# Substitutions in a nanobody against a Kitasatospora integrase

A lone proline sits among the leucines and isoleucines of this site on a Kitasatospora integrase, where helices alternate with loops. The binder is a nanobody of 120 residues. Every structure and binding effect described here is inferred by computation, not observed in an experiment.

Target sequence, possibly one domain of the protein: MASTASDQFHPAMTIAELINLPACVTLATANRALGLGRTAGYGLAKSGQYPVPLIRAGRGYRVSSIEVAKILGLTVPDQVDVPANLRAIAA

Starting nanobody: EVQLAESGGGLVEPGGSLRLSCAASGRISSIIAMGWGRQAPGKQRELVATIYGGGTTAYVDSVKGRFTISRDNAKNTVYLQMNSLKPEDTAVYYCNALYFGEDYLQSRSWGQGTQVTVSS

Structure prediction before any mutation:
Amino acid sequence: MASTASDQFHPAMTIAELINLPACVTLATANRALGLGRTAGYGLAKSGQYPVPLIRAGRGYRVSSIEVAKILGLTVPDQVDVPANLRAIAA
Amino acid sequence: EVQLAESGGGLVEPGGSLRLSCAASGRISSIIAMGWGRQAPGKQRELVATIYGGGTTAYVDSVKGRFTISRDNAKNTVYLQMNSLKPEDTAVYYCNALYFGEDYLQSRSWGQGTQVTVSS
Repeated sequence: MASTASDQFHPAMTIAELINLPACVTLATANRALGLGRTAGYGLAKSGQYPVPLIRAGRGYRVSSIEVAKILGLTVPDQVDVPANLRAIAA
Repeated sequence: EVQLAESGGGLVEPGGSLRLSCAASGRISSIIAMGWGRQAPGKQRELVATIYGGGTTAYVDSVKGRFTISRDNAKNTVYLQMNSLKPEDTAVYYCNALYFGEDYLQSRSWGQGTQVTVSS
């Protein structure tokens, strides 16, 4: 009952959470990382304009977290480059 | 703590062009995306275009092919080139930046908006 407009923003994501995402995440998680509301993220997905490739998986979409990090200009731990300002956080 | 300053709005005839600018200041090294939203009278704010730190762009379907977002990293400025403008593009355009704050949480800043009016 407390559900409101479908374009509400998701809880904020820390840098640490973002770089430790599982390899395959839901659209909701990708929206959080990309700063998209539900309506904006779903709309981009439906129109083929989502900034990261999508995989239809059953009733939802799946997204590579490595691809999300790439478009943000970040890299994921395990054989990756982390920007200097983000490396201090991860250490 | 990212501050944004938009400019470039105005009145233009249908089919015309405008270029919006948005300069970022403050904690600019933590910016991971910049973009534009718009709000027409009586409507909710909608996504228009985003450019991410890695260079990837995203556009809402209604503007794809007509609008181009770009970035000048030396000036910490993003631009929205708007071509083939239509009366339905009339709105206040708001710049926004997605960034990591001092608490390492993702945050978003919005500009104050610049009016774009497309009419004959």

Numbering runs sequentially along each chain rather than following an antibody scheme. All substitutions are in the nanobody, whose binding loops are CDR1, CDR2 and CDR3. Each variant is made from and compared with the template, the best design up to that point.

## Gly55 to Tyr, Tyr59 to Leu, Phe100 to Lys and Leu105 to Met

What happens when CDR2 and CDR3 change together?

Result: The variant is predicted to bind far worse, with no reliable placement on the target. Gly55 and Tyr59 only graze the target in the template, while Phe100 rests on target Ile15 and Leu105 on target Ala12 and Thr14. A charge beside Ile15 may be costly, but no substitution is isolated.

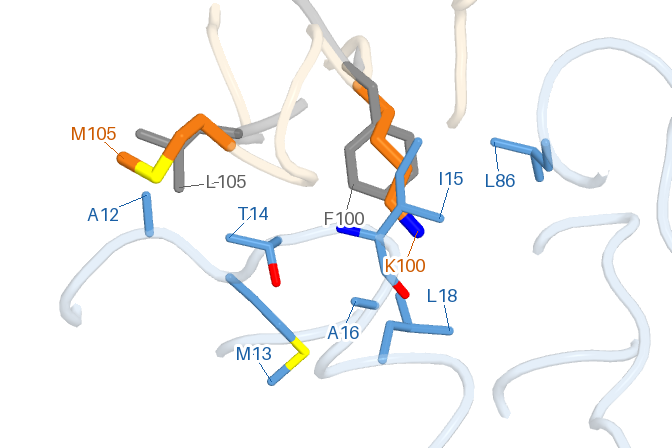
Phe100 to Lys and Leu105 to Met are overlaid on the template's pose near target Ala12, Thr14 and Ile15, with old side chains gray, new ones orange and target residues blue. Each close-up shows one of several predicted models, with close polar atoms joined by dashes; the text counts only contacts that most of the models share.

## Ile32 to Val

Does one carbon matter in CDR1?

Result: The substitution is predicted to be harmless, and the template stays. Valine reaches target Leu72 as isoleucine does, so either branched hydrophobic side chain seems adequate.

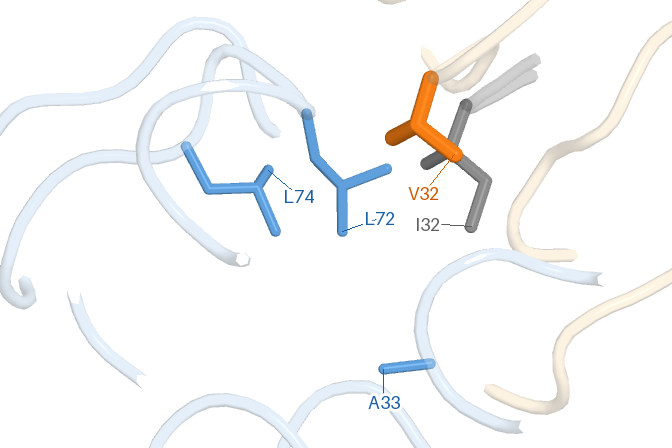
Ile32 to Val is shown with target Ala33, Leu72 and Leu74.

## Leu98 to Gln

How does an amide fare in place of this CDR3 leucine?

Result: It is expected to reduce affinity sharply. Leu98 lies against target Gly35, whereas the variant finds no convincing pose. Glycine exposes a flat stretch of backbone, and glutamine may lose water there without gaining a hydrogen-bond partner.

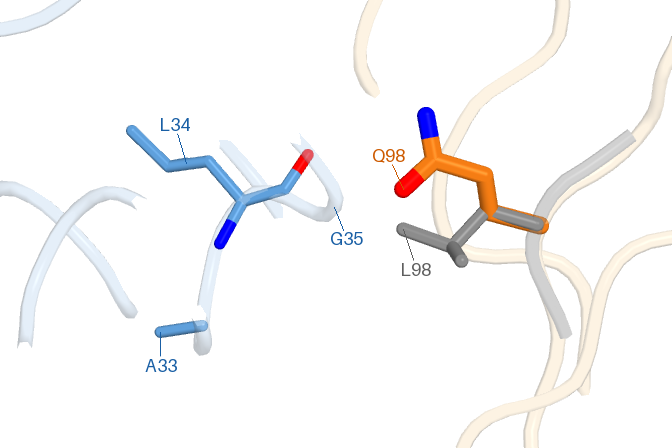
Leu98 to Gln is shown with target Ala33, Leu34 and Gly35.

## Gly53 to Gln, Leu98 to Ile, Tyr104 to Phe and Leu105 to Gly

What do two conservative substitutions and two changes in size add up to?

Result: They come out far behind in the prediction, leaving the complex uncertain. In the template, Gly53 and Tyr104 form backbone hydrogen bonds with target Ile71 and Ile15, respectively. Glycine at 105 also removes the side chain covering target Ala12 and Thr14, though the blame cannot be divided.

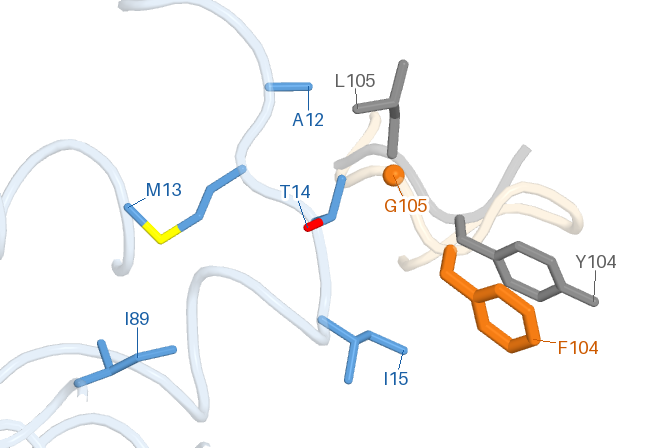
Tyr104 to Phe and Leu105 to Gly appear with target Ala12, Thr14, Ile15 and Ile89.

## Thr56 to Leu

What does a larger, oilier side chain do in CDR2?

Result: It is predicted to impair binding severely. Thr56 nestles against target Pro51 and Ile71, and with leucine no dependable pose emerges. Both neighbors are hydrophobic, so the trouble is probably size or shape.

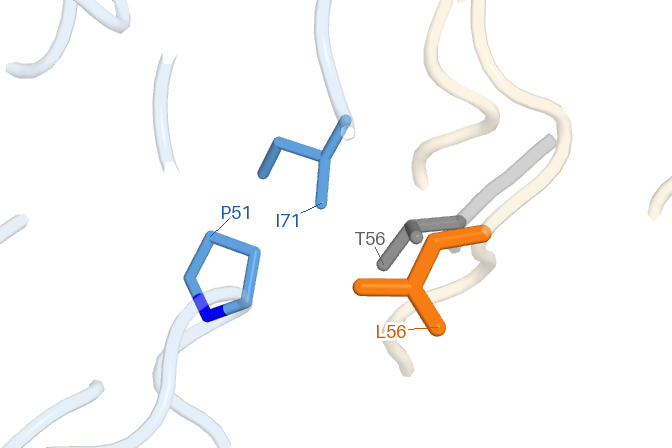
Thr56 to Leu is shown with target Pro51 and Ile71.

## Gly53 to Trp, Phe100 to Asn, Tyr104 to Val and Arg108 to Thr

What follows when CDR2 gains a ring and CDR3 loses bulk?

Result: The combination is predicted to be very harmful, and the nanobody has no clear position. It removes the Phe100 ring from target Ile15 and the arginine that hydrogen-bonds to the backbone of target Gly35. Tryptophan may also crowd target Ile71.

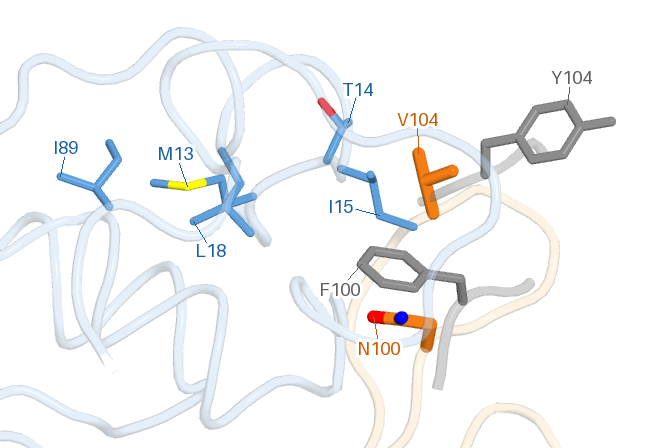
Tyr104 to Val and Phe100 to Asn appear with target Ile15, Leu18 and Ile89.

## Gly54 to Pro

How does CDR2 respond to a rigid residue?

Result: This variant is predicted to bind worse. Gly54 shares a backbone hydrogen bond with target Ile71. Proline touches target Ile71 and Gly73 instead, and the pose moves. Its missing backbone NH and restricted geometry could both explain the lost bond.

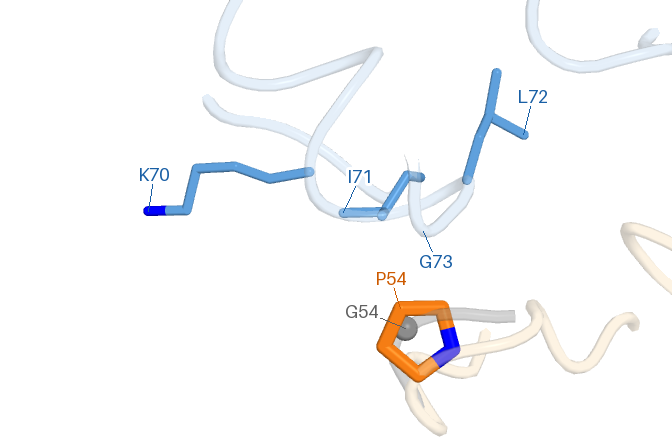
Gly54 to Pro is shown with target Ile71, Leu72 and Gly73.

## Tyr59 to Ser, Leu98 to Glu, Phe100 to Tyr and Arg108 to Gln

What is the effect of more oxygen atoms in CDR3 and a smaller residue in CDR2?

Result: A large loss of affinity is expected, and no pose is trustworthy. Glutamate puts a charge where Leu98 covers target Gly35, and the Arg108 side chain that bonds there is replaced. The earlier glutamine variant makes position 98 a plausible suspect.

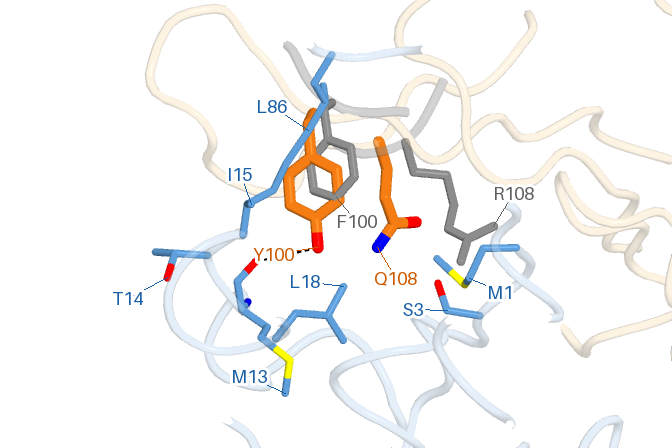
Phe100 to Tyr and Arg108 to Gln appear with target Met13, Thr14, Ile15 and Leu18.

## Tyr104 to Gly

What happens when a CDR3 side chain disappears entirely?

Result: The substitution is predicted to be helpful, and this variant becomes the template. Contact with target Ile89 goes, but the backbone hydrogen bond to target Ile15 remains. Elsewhere, Ser29 gains a hydrogen bond to target Asn85, and Phe100 reaches target Thr14. A smaller, more flexible residue may let the loops settle closer.

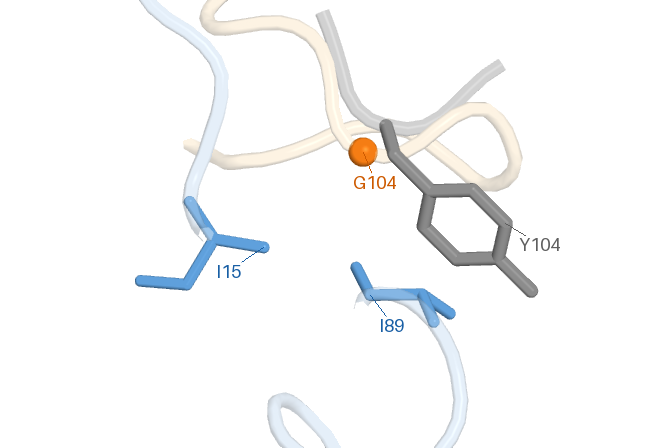
Tyr104 to Gly is shown with target Ile15 and Ile89.

## Ala58 to Ile

How does a branched side chain compare with a methyl group in CDR2?

Result: Isoleucine comes out ahead in the prediction and is carried forward. Like alanine, it meets target Pro51, probably covering more of that nonpolar ring. Meanwhile Tyr52 loses its contact with the proline, and Phe100 gains one with target Leu18.

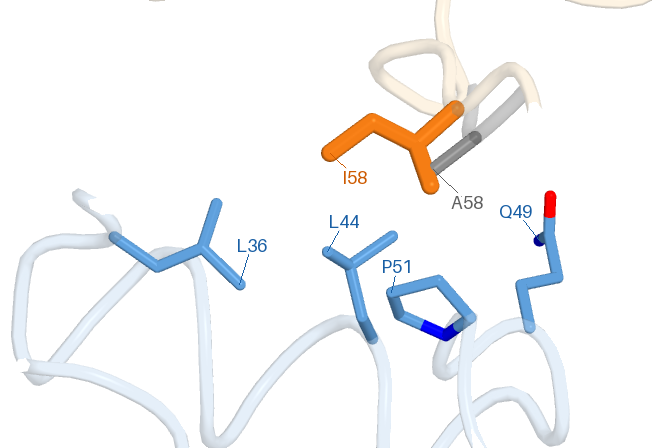
Ala58 to Ile is shown with target Leu36, Leu44, Gln49 and Pro51.

## Gly53 to Ala

What does an added methyl group do in CDR2?

Result: Predicted binding is essentially unchanged, so the template keeps glycine. In this template Gly53 merely brushes target Ile71, Leu72 and Gly73. Alanine does the same, apparently fitting without adding much.

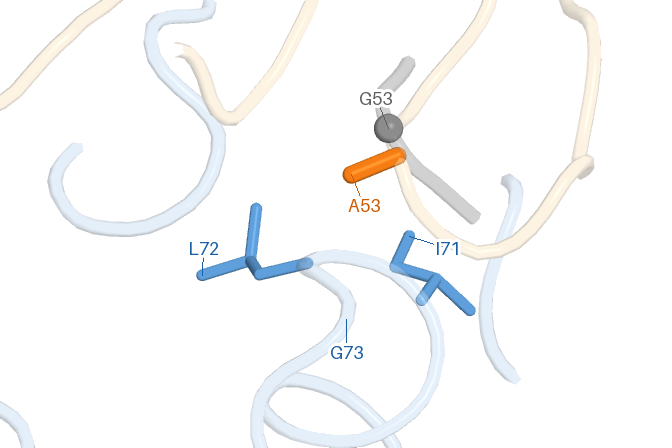
Gly53 to Ala is shown with target Ile71, Leu72 and Gly73.

## Tyr52 to Ile, Gly53 to Ser, Ile58 to Leu and Phe100 to Gln

What comes of reshaping CDR2 while making CDR3 more polar?

Result: The variant falls far behind in the prediction and lacks a credible pose. Tyr52 covers target Leu34, Ile71 and Leu72 and hydrogen-bonds to that Leu34 backbone, which an isoleucine side chain cannot do. Losing the Phe100 ring may also contribute.

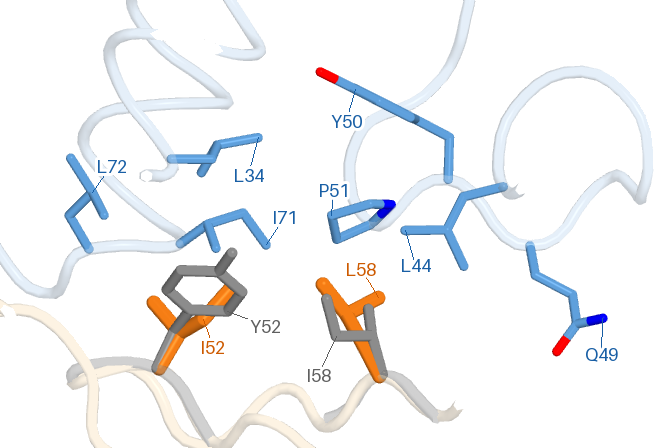
Tyr52 to Ile and Ile58 to Leu are overlaid on the template's pose near target Leu34, Leu44, Pro51 and Ile71.

## Phe100 to Pro

How does one kind of ring compare with another in CDR3?

Result: Proline is predicted to be much more harmful than phenylalanine for binding. Phe100 spans target Thr14, Ile15 and Leu18, but proline retains only Ile15, and the nanobody shifts. Shorter reach and a constrained backbone are likely causes.

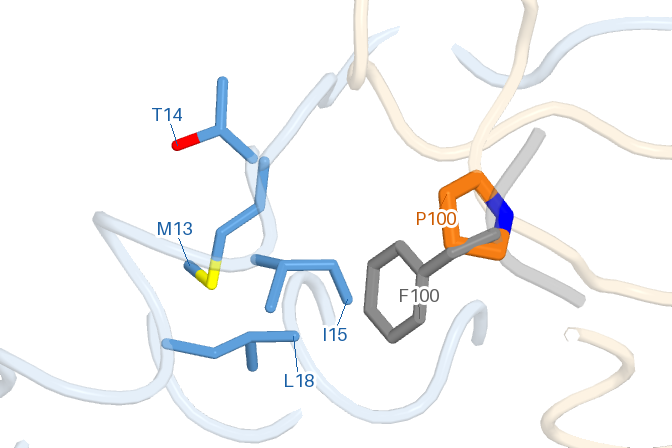
Phe100 to Pro is shown with target Thr14, Ile15 and Leu18.

## Tyr52 to Asp

What does a short acid do in place of this CDR2 tyrosine?

Result: It is expected to reduce affinity greatly, with the binding mode left unresolved. Aspartate brings charge to the hydrophobic patch of target Leu34, Ile71 and Leu72. It is also a poor stand-in for the hydroxyl that bonds to the target backbone.

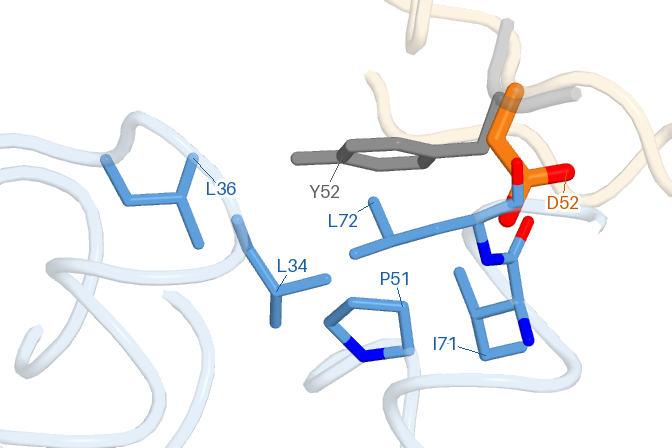
Tyr52 to Asp is overlaid on the template's pose near target Leu34, Pro51, Ile71 and Leu72.

## Tyr52 to Thr, Leu98 to Arg, Phe100 to Asp and Leu105 to Ile

How do opposite charges in CDR3 fare alongside two neutral substitutions?

Result: Together they are predicted to impair binding drastically, and no firm pose remains. Charges replace the nonpolar side chains at target Gly35 and Ile15, while threonine is probably too short to fill the tyrosine's place. Any of these could be responsible.

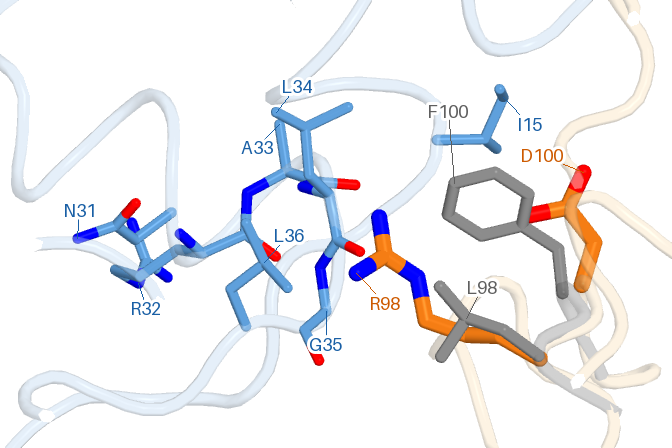
Leu98 to Arg and Phe100 to Asp are overlaid on the template's pose near target Ile15, Leu34 and Gly35.

## Ile32 to Val, Gly53 to Ala, Gly54 to Ser and Leu98 to Phe

What happens when all three loops change at once?

Result: The set is expected to enhance affinity and becomes the template. Ser54 keeps the backbone bond to target Ile71, adds a side-chain bond to that backbone and presses against the residue. Phe98 covers target Leu34 as well as Gly35. Tyr52 regains target Pro51 and Gln106 engages target Met13 more fully, while Phe100 loses target Leu18.

Val32 and Ala53 keep their predecessors' contacts, and each has tested neutral alone. That points toward Ser54 or Phe98, but neither is isolated.

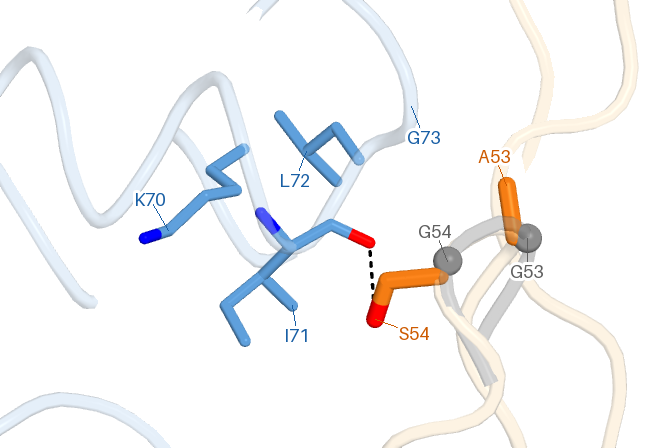
Gly54 to Ser and Gly53 to Ala appear with target Lys70, Ile71, Leu72 and Gly73.

## Arg27 to Lys, Ser54 to Leu, Ile58 to Thr and Phe100 to Asn

What results from moving polar groups to different positions?

Result: The variant is predicted to bind much worse and cannot be placed with confidence. Arg27 only skims target Ile89, so the other substitutions seem likelier causes. They remove the Ser54 hydroxyl and make the side chains facing target Leu44, Pro51 and Ile15 more polar.

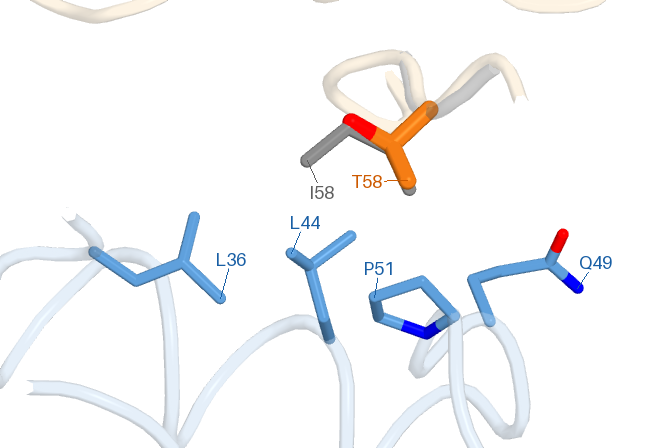
Ile58 to Thr is overlaid on the template's pose near target Leu44, Gln49 and Pro51.

## Tyr52 to Arg

How does a long, basic side chain compare with tyrosine?

Result: It comes out far behind in the prediction, without a settled pose. Arginine can donate hydrogen bonds, but its charge probably suits target Leu34, Pro51, Ile71 and Leu72 poorly. As with aspartate, the aromatic surface is gone.

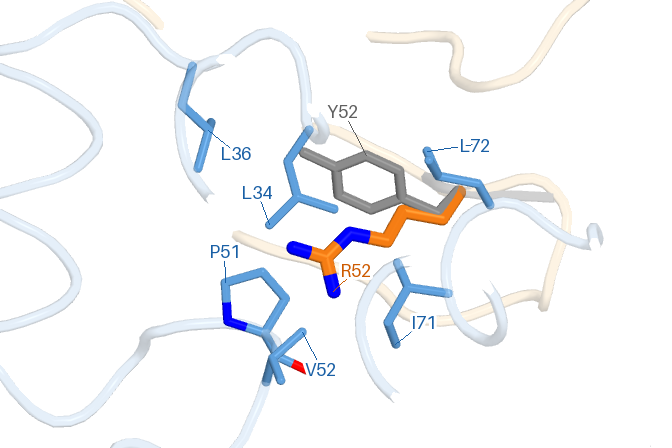
Tyr52 to Arg is overlaid on the template's pose near target Leu34, Pro51, Ile71 and Leu72.

## Ser54 to Trp

What does a broad aromatic ring do at this CDR2 position?

Result: Tryptophan is predicted to be very harmful, yielding no well-defined complex. It removes the hydroxyl that bonds to target Ile71, but glycine manages without one, so crowding is the likelier explanation.

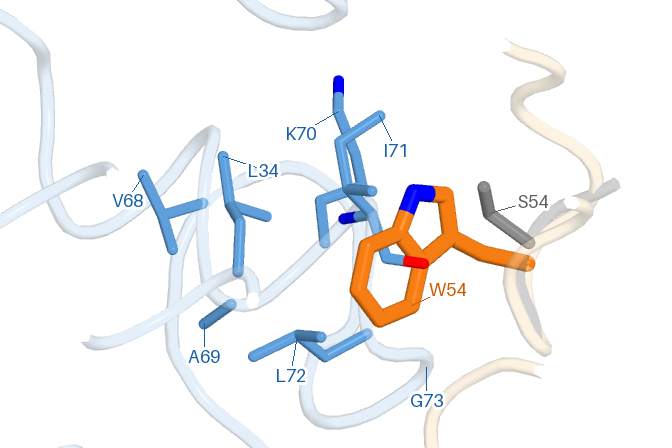
Ser54 to Trp is overlaid on the template's pose near target Lys70, Ile71, Leu72 and Gly73.

## The final design

The best design carries Ile32 to Val, Gly53 to Ala, Gly54 to Ser, Ala58 to Ile, Leu98 to Phe and Tyr104 to Gly. It is predicted to bind far better than the starting nanobody, with a confidently modelled interface.

Final sequence: EVQLAESGGGLVEPGGSLRLSCAASGRISSIVAMGWGRQAPGKQRELVATIYASGTTIYVDSVKGRFTISRDNAKNTVYLQMNSLKPEDTAVYYCNAFYFGEDGLQSRSWGQGTQVTVSS

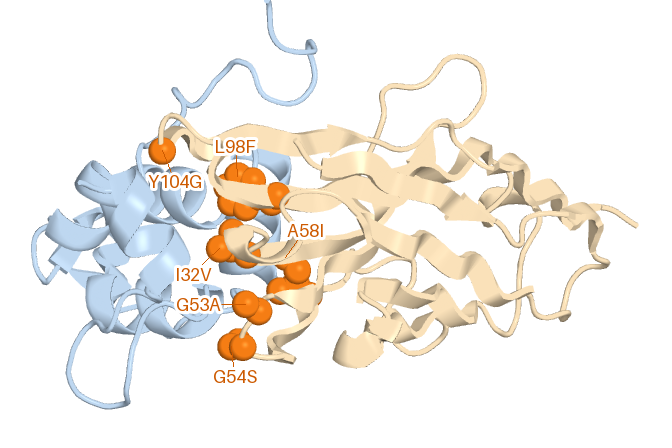
The whole final complex shows the target in pale blue and the nanobody in pale orange, with side chains that differ from the start as orange spheres.

## What this target wants from a binder

The predictions favor hydrophobic coverage combined with hydrogen bonds to the target's backbone. In CDR2, Tyr52 supplies both, at target Leu34, Pro51, Ile71 and Leu72. Around it, they favor glycine or alanine at 53, a small residue such as serine at 54, compact threonine at 56 and isoleucine at 58. In CDR1, valine or isoleucine at 32 serves target Leu72.

In CDR3, they favor a nonpolar side chain at 98 over target Gly35, phenylalanine at 100 against target Ile15, and glycine at 104, where the backbone makes the bond. The model also retains Leu105 on target Ala12 and Thr14, along with hydrogen bonds from Ser29, framework Lys64, Gln106 and Arg108, though none of these is tested alone.

The predictions argue against charge at 52, a polar side chain at 98, proline at 54 or 100, and bulk at 54 or 56.